# Reading an Interface: Binder Changes Against a Tail Assembly Chaperone

The target is a tail assembly chaperone.

Target sequence: MKEITKKIEYKGNEYKLVFNLNVMEEIQNKYGTVARWGEITDGGKKNEPNIKALRFGITCMINEGIEIDNDEKGTDIPLLTEKQVGRIISELGIEEVAEQMQSAVVDSTKSSEKNS

Starting binder, the first baseline: NFEELVLQLLVSFNRAIIRILERELAANAGSPEAPRIERSLRRFRRKYREAERELAEFEAEIAAQQ

Structure prediction before any mutation:
């Protein structure tokens, strides 16, 4: 199976990060476009990174991973709230979580390239 | 174009992380955490430069195909 799986582990739980069309749609619904979400996250001209926007995208990616796993395994693991994801980021560090998020985003292009 | 969007996102994310780490380093100057934060800054600054280069190369390729 050629799934894009980037993972973080927190308190004995493993969370996969997935960046796919479902995640992009959720981001579009909140920020208008995915590109706009990126601009808001780095703070744009206001010079301040937007942690809330970053956390939202990470939450979408983790929750898509949970939904995929639930469908494949027949489980019913609850989705995480943004506050729960905020705690995960605080405990693991922004560097680790951001690196896994970026890897999931990069891996989404590799799935697109395999058919050419 | 999805690949261009992904590259744009990587530029934005690395810049955000750099800004966060710079604030953290300033708040922890002289602490035992400073060397770790500085190593992370070097790593994410490298990622940022690589993403900018890839985006510029991709945009140049698209312009050449016009």
């Amino acid at each position: 199976m050629k799934e894009i799986t980037k993972k973080i582990e927190y308190k004995g739980n493993e969370y996969k990060l997935v960046f796919n069309l479902n995640v992009m749609e959720e981001i579009q619904n909140k920020y208008g476009t995915v590109a706009r979400w990126g601009e808001i996250t780095d703070g744009g001209k206001k010079n301040e990174p937007n942690i809330k926007a970053l956390r939202f995208g990470i939450t979408c990616m983790i929750n898509e991973g949970i939904e995929i796993d639930n469908d494949e395994k027949g489980t019913d693991i609850p989705l995480l709230t943004e506050k729960q994801v905020g705690r995960i980021i605080s405990e693991l560090g922004i560097e680790e979580v951001a690196e896994q998020m970026q890897s999931a985003v990069v891996d989404s292009t590799k799935s697109s390239e395999k058919n050419s | 174009n999805f690949e261009e969007l992904v590259l744009q996102l990587l530029v934005s994310f690395n810049r955000a992380i750099i800004r966060i780490l710079e604030r953290e380093l300033a708040a922890n100057a002289g602490s035992p955490e400073a060397p770790r934060i500085e190593r992370s800054l070097r790593r994410f600054r490298r990622k940022y430069r690589e993403a900018e280069r890839e985006l510029a190369e991709f945009e140049a390729e698209i312009a050449a195909q016009q």

Every structure here is a computed model, and every verdict on binding comes from prediction, not from a measurement.

## 1. A16I, I20D and R23Y

Three changes fall along the binder's first helix. In the baseline, A16 sits against the target's T41 and D42, I20 rests on P49, I51 and I94, and R23 hydrogen-bonds to the backbone of N47. Does this trio improve complementarity at the interface with the target?

Prediction: No, binding worsens, and by a large margin. The baseline stands. I16 keeps its neighbors and adds P49, but D20 holds only I94 and Y23 has no lasting contact. A likely reason is that an acidic side chain suits the greasy surroundings of position 20 poorly, though the three changes are not separated here.

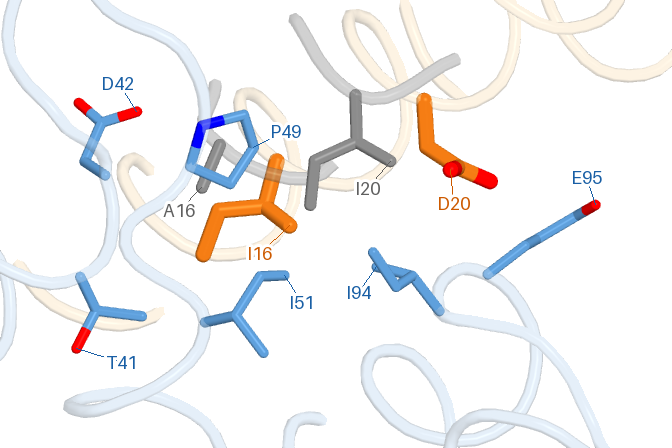
Close-up of A16I and I20D, with old side chains in gray, new ones in orange and target residues T41, D42, P49, I51, I94 and E95 in blue. Throughout, dashed lines are the polar contacts of just the one model drawn; a bond that most other predictions lack is treated as absent in the text.

## 2. R19K

R19 is on the first helix, where its side chain hydrogen-bonds to the backbone of the target's D42 and lies against N47 and P49. How would binding to the target shift if the binder took on R19K?

Prediction: It would probably not shift, so the baseline is kept. K19 still reaches the backbone of D42, adds the backbones of G44 and K46, and forms a salt bridge with D42. Lysine is also long and positively charged, which probably explains why it can stand in for arginine beside an acidic residue.

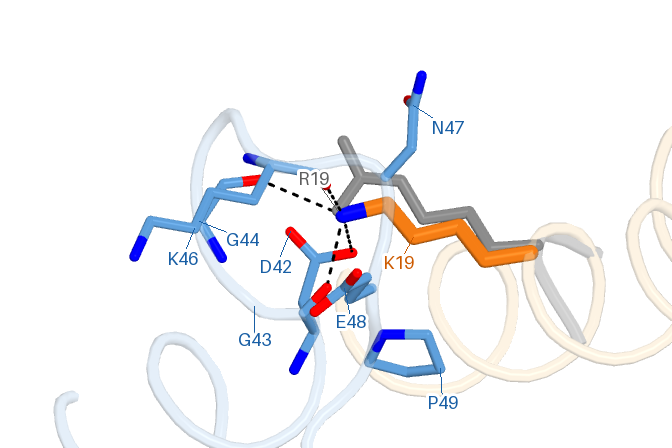
Close-up of R19K beside target residues D42, G44, K46, N47 and P49.

## 3. R43H

R43 belongs to the binder's second helix and makes a salt bridge with the target's E99. Does the R43H variant represent an improvement in binding to the target?

Prediction: No; binding is neither better nor worse, and R43 stays in the baseline. H43 trades the salt bridge for a hydrogen bond to E99. Keeping a polar partner for that acidic residue may be enough to hold the balance.

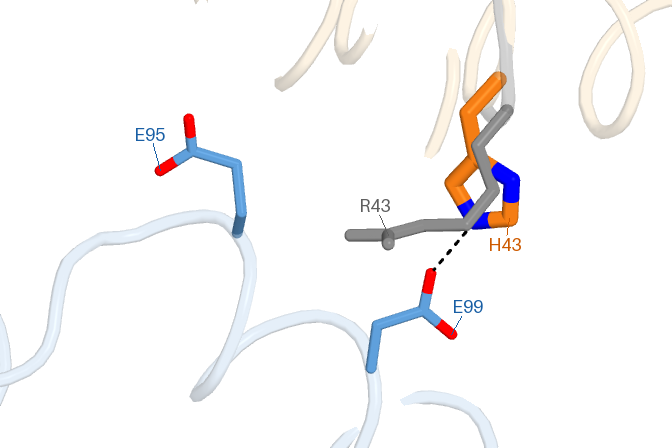
Close-up of R43H near target residues E95 and E99.

## 4. L5F, R36H and K47L

L5, on the first helix, nestles against the target's V34 and A35. On the second helix, R36 forms a salt bridge with E95, while K47 only grazes E99 and Q102. Where does the variant with all three changes stand relative to the baseline in terms of binding the target?

Prediction: Far behind it, so none of the changes is carried forward. The model finds no placement of this binder that can be trusted, which leaves no new contacts to interpret. Two positively charged side chains near acidic residues are altered at once, and that may hurt, but the variant cannot say which change matters most.

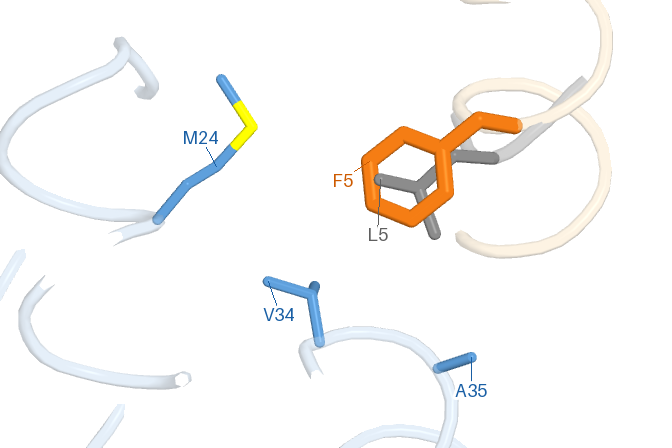
Close-up of L5F at target residues M24, V34 and A35.

## 5. A16K, I17F and R36K

A16 touches the target's T41 and D42, and its neighbor I17 sits against I94 and A98. R36, on the second helix, pairs with E95 in a salt bridge. Does combining A16K, I17F and R36K improve complementarity at the interface with the target?

Prediction: No, binding worsens greatly, and the baseline is unchanged. Again the modelled binder has no dependable position on the target. R36K preserves the positive charge, so crowding from the two larger side chains at 16 and 17 is a plausible cause, but not one this variant can prove.

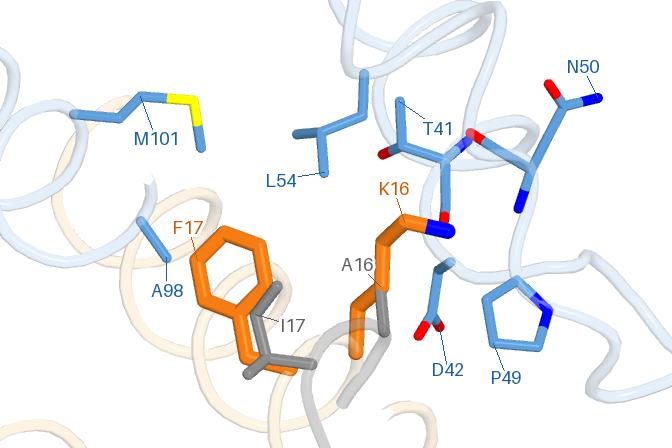
Close-up of A16K and I17F with target residues T41, D42, P49, A98 and M101.

## 6. L21I

L21 lies on the first helix, against the target's E95. How would binding to the target shift if the binder took on L21I?

Prediction: It would probably not shift, and L21 remains in the baseline. I21 still rests on E95, although a few contacts made by F2, S12 and A16 disappear from the model. The two side chains are equally greasy and the same size, which fits the even result.

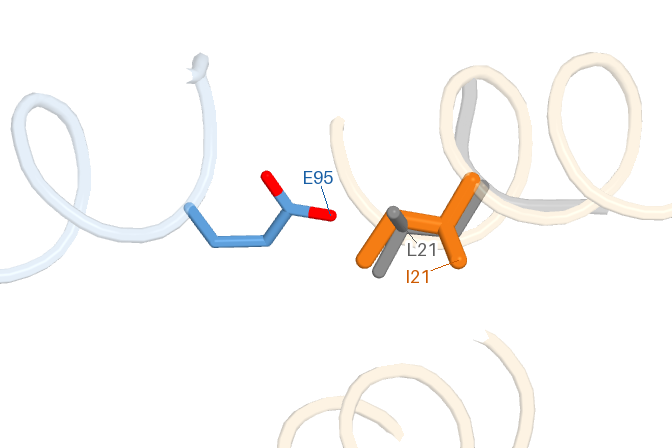
Close-up of L21I at target residue E95.

## 7. L5Q

Here L5, which covers the target's V34 and A35, is changed by itself to a polar residue. Does the L5Q variant represent an improvement in binding to the target?

Prediction: No; binding is neither better nor worse. The baseline keeps L5. Q5 still lies on A35, and its side chain hydrogen-bonds to the backbone of V34. That polar contact may make up for the greasy one lost.

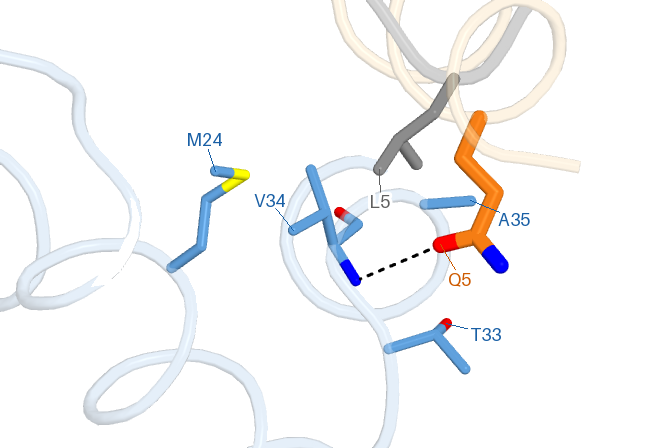
Close-up of L5Q near target residues M24, T33, V34 and A35.

## 8. L5E

The same leucine, still in contact with V34 and A35 in the baseline, now gives way to a negatively charged residue. Where does the L5E variant stand relative to the baseline in terms of binding the target?

Prediction: Level with it, so L5 stays. E5 touches A35 and its side chain hydrogen-bonds to the backbone of V34. Elsewhere, F2 loses its contacts with F19, S108 and T109. As a polar side chain, glutamate can probably offset the lost greasy contact by hydrogen bonding.

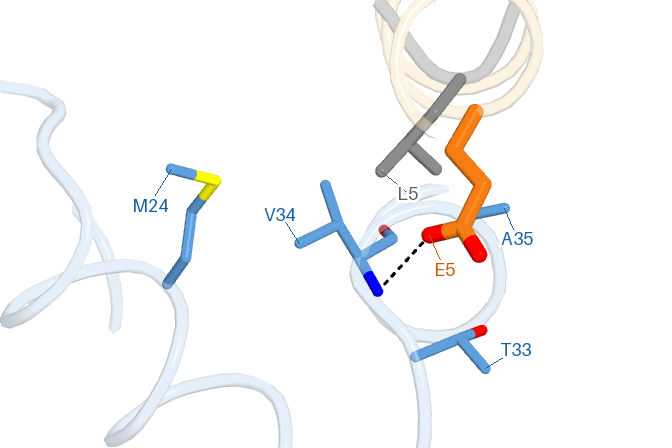
Close-up of L5E near target residues M24, T33, V34 and A35.

## 9. I20V

I20 meets the target's P49, I51 and I94. The change trims it slightly while keeping it greasy. Does I20V improve complementarity at the interface with the target?

Prediction: No, binding is unchanged, and the baseline keeps I20. V20 stays on P49 but no longer reaches I51 or I94. The shorter side chain explains the lost reach; its remaining greasy character may explain why the loss costs so little.

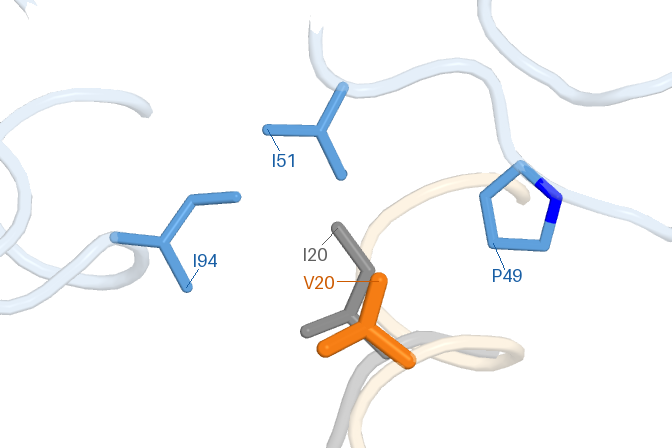
Close-up of I20V among target residues P49, I51 and I94.

## 10. R15G

R15 is on the first helix, with its side chain against the target's D42. Glycine would remove that side chain altogether. How would binding to the target shift if the binder took on R15G?

Prediction: It would probably not shift, and R15 remains. G15 scarcely meets D42, and S12 loses its contacts there too, while the backbone of A16 gains a hydrogen bond to D42. That new bond may compensate in part, which would make R15's contact helpful but not essential.

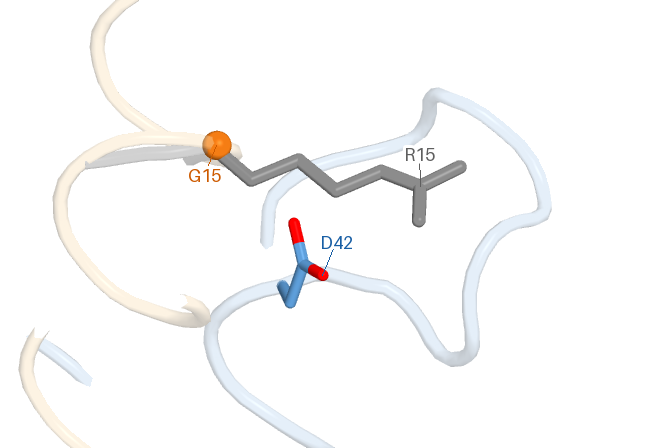
Close-up of R15G at target residue D42.

## 11. L5Y, L10Y and R23Y

Three tyrosines enter the first helix together. They replace L5, which covers V34 and A35; L10, which sits on Q102 and V106; and R23, which hydrogen-bonds to the backbone of N47. Does this variant represent an improvement in binding to the target?

Prediction: No, a large regression, and the baseline stays as it is. The model offers no reliable arrangement of the two proteins. Three bulky aromatic rings may be too much for this surface to absorb, but their separate effects remain unknown.

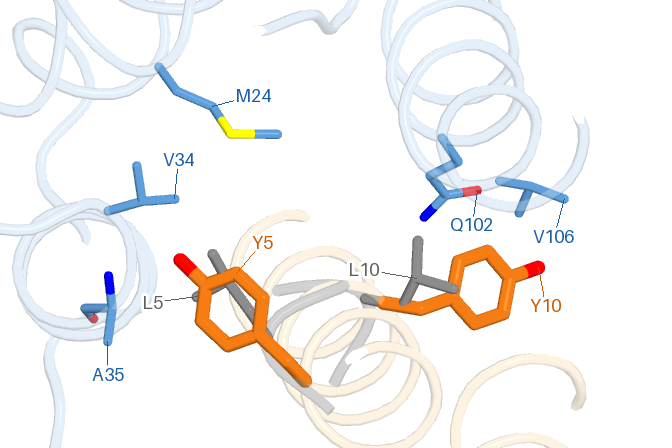
Close-up of L5Y and L10Y with target residues M24, V34, A35, Q102 and V106.

## 12. L10F

L10 faces the target's Q102 and V106 from the first helix. This variant changes it alone. Where does L10F stand relative to the baseline in terms of binding the target?

Prediction: Behind it, plainly, so L10 is retained. F10 keeps both neighbors and even adds V105, so the contacts themselves do not explain the loss. One inference is that a bulky, rigid ring fits less comfortably here than a flexible side chain.

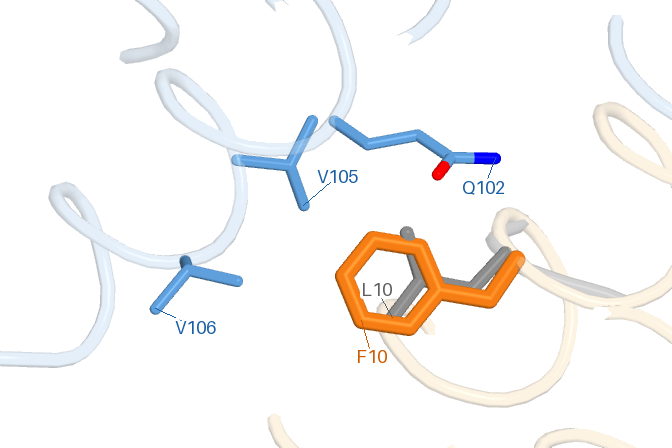
Close-up of L10F against target residues Q102, V105 and V106.

## 13. N14L, I20W and L21I

N14 hydrogen-bonds to the target's Q102, I20 touches P49, I51 and I94, and L21 rests on E95. All three are on the first helix. Does changing them together improve complementarity at the interface with the target?

Prediction: No, binding worsens sharply, and nothing is carried forward. L14 touches Q102 without the hydrogen bond, W20 loses I51, and I21 stays on E95. L21I is predicted to be neutral alone, so suspicion falls on the other two: a lost polar contact, an oversized ring, or both.

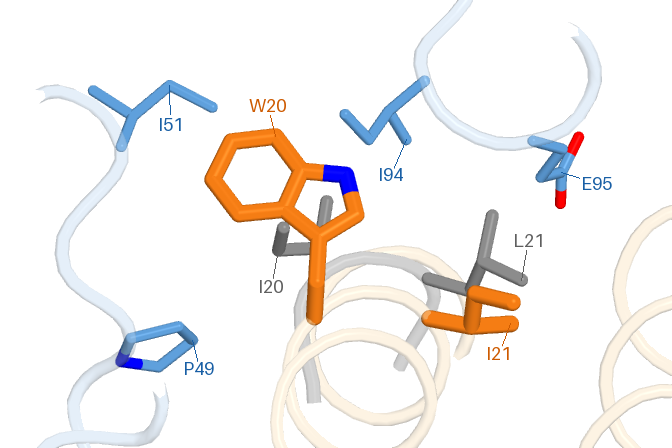
Close-up of I20W and L21I near target residues P49, I51, I94 and E95.

## 14. S12H

S12 is a small residue on the first helix. It touches the target's G38 and D42, and its side chain hydrogen-bonds to D42 and to the backbone of G38. How would binding to the target shift if the binder took on S12H?

Prediction: It would probably strengthen, by a clear step. S12H joins the baseline. H12 keeps the hydrogen bond to D42 and the contact with G38, and also reaches E39. A larger side chain that is still polar probably covers this acidic patch better.

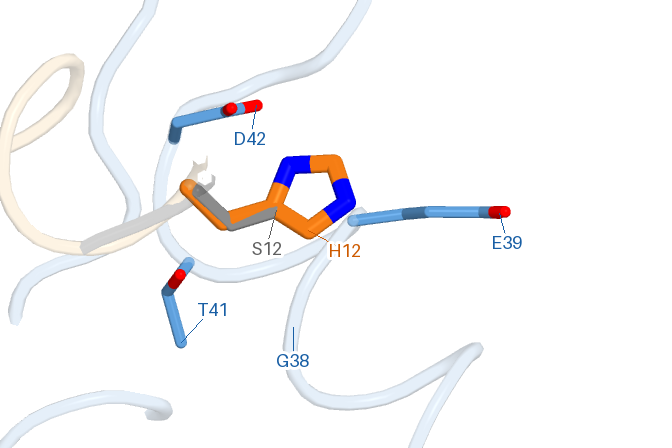
Close-up of S12H with target residues G38, E39, T41 and D42.

## 15. F2M

With H12 in place, F2 near the start of the first helix touches the target's M24, S108 and T109. Does the F2M variant represent an improvement in binding to the target?

Prediction: No; binding is neither better nor worse, and F2 stays. M2 holds on to M24 but loses S108 and T109. Methionine is also large and greasy, so the contact with M24 may carry most of what matters here.

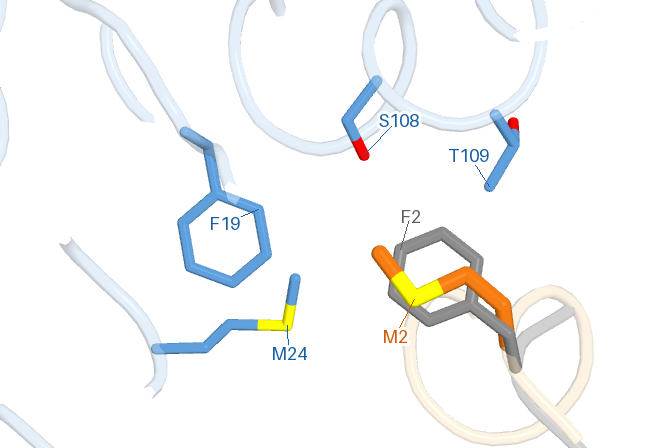
Close-up of F2M near target residues F19, M24, S108 and T109.

## 16. H12D

H12 touches the target's G38, E39 and D42, with a hydrogen bond to D42. The change puts an acid in its place. Where does the H12D variant stand relative to the baseline in terms of binding the target?

Prediction: Level with it, and H12 is kept. D12 still touches G38 and D42, but it loses E39 and brings a like charge close to D42. That should be unfavorable, so the contacts do not explain the even result.

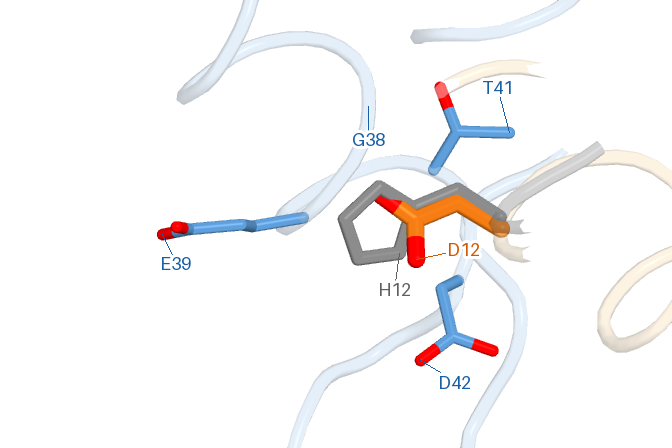
Close-up of H12D with target residues G38, E39, T41 and D42.

## 17. L10Q, F13S and I17M

These three residues share the first helix. L10 sits on the target's Q102 and V106, F13 on W37, M101 and Q102, and I17 on I94 and A98. Does changing all three improve complementarity at the interface with the target?

Prediction: Yes, binding improves clearly, and all three changes join H12 in the baseline. Q10 hydrogen-bonds to the backbone of Q102, S13 hydrogen-bonds to Q102 itself, and M17 adds E95 to its neighbors. Polar side chains probably suit polar Q102, but no single change can claim the gain.

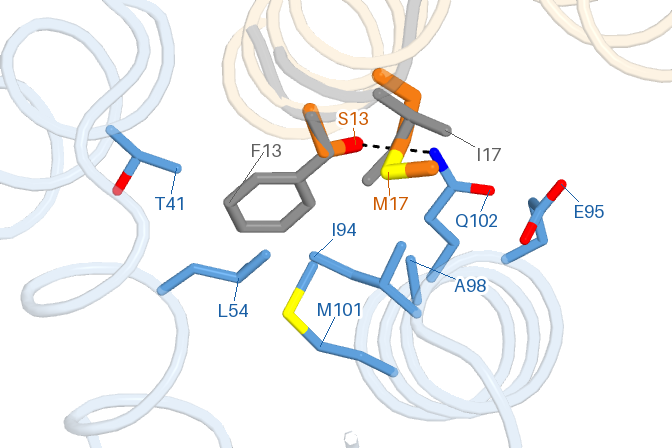
Close-up of F13S and I17M among target residues I94, E95, A98, M101 and Q102.

## 18. F2M

F2 now touches F19 as well as M24, S108 and T109 on the target. How would binding to the target shift if this updated baseline took on F2M?

Prediction: It would probably not shift, so F2 remains. M2 keeps F19 and M24 but gives up S108 and T109, while V6 gains V106. One greasy side chain seems able to replace the other here.

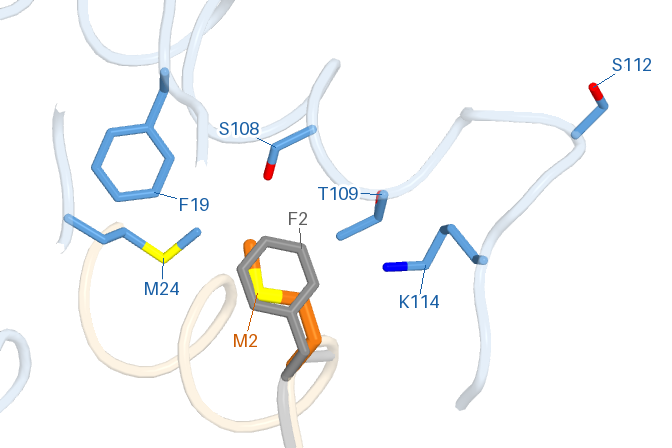
Close-up of F2M with target residues F19, M24, S108 and T109.

## 19. F2M, Q8I and E59R

F2 has the same neighbors as before: F19, M24, S108 and T109. Q8 just grazes the target's A35, and E59, on the second helix, has no lasting contact. Does the variant with all three changes represent an improvement in binding to the target?

Prediction: No; binding is neither better nor worse, and the baseline is kept. M2 retains F19 and M24, while neither I8 nor R59 settles against the target. Changes at positions with so little contact would be expected to matter little.

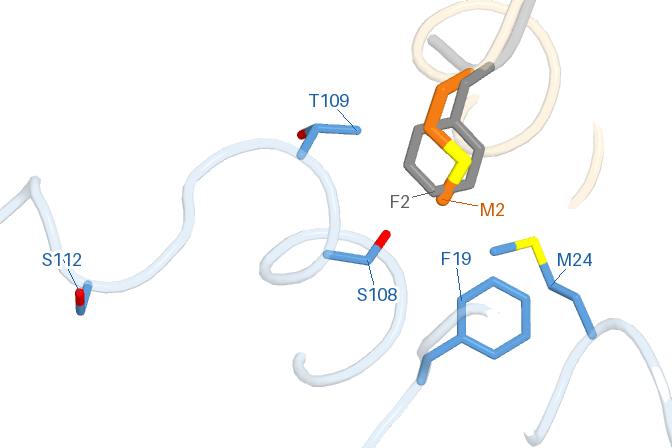
Close-up of F2M with target residues F19, M24, S108 and T109.

## The final design

The best predicted design carries S12H, L10Q, F13S and I17M, and is predicted to bind better than the starting binder.

Final binder: NFEELVLQLQVHSNRAMIRILERELAANAGSPEAPRIERSLRRFRRKYREAERELAEFEAEIAAQQ

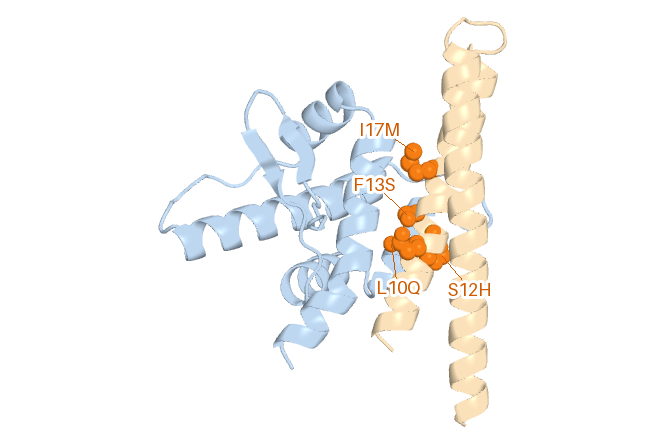
The whole final complex, with the target in pale blue, the binder in pale orange and the side chains that differ from the start as orange spheres.

## What this target wants from a binder

The predictions favor a first helix that changes character along its length. Positions 2, 5, 6 and 9 meet a mostly greasy area around F19, M24, V34 and V105. Position 2 accepts phenylalanine or methionine, and position 5 tolerates glutamine or glutamate as well as leucine.

Around Q102, positions 10, 13 and 14 appear to favor side chains that can hydrogen-bond. Phenylalanine at 10 is predicted to hurt. The benefit of Q10 and S13 is known only together with M17, so their separate value is uncertain.

Near D42, position 12 favors histidine over serine, though aspartate does equally well. Position 19 works with arginine or lysine, and R15 seems dispensable. Position 20 is best kept greasy and moderate in size: valine is tolerated, while aspartate and tryptophan appear only in combinations that fail.

From the second helix, R36, R43 and K47 face the acidic E95 and E99. Positive or hydrogen-bonding side chains make sense there, and histidine is tolerated at 43. Above all, the predictions caution against adding several bulky side chains at once.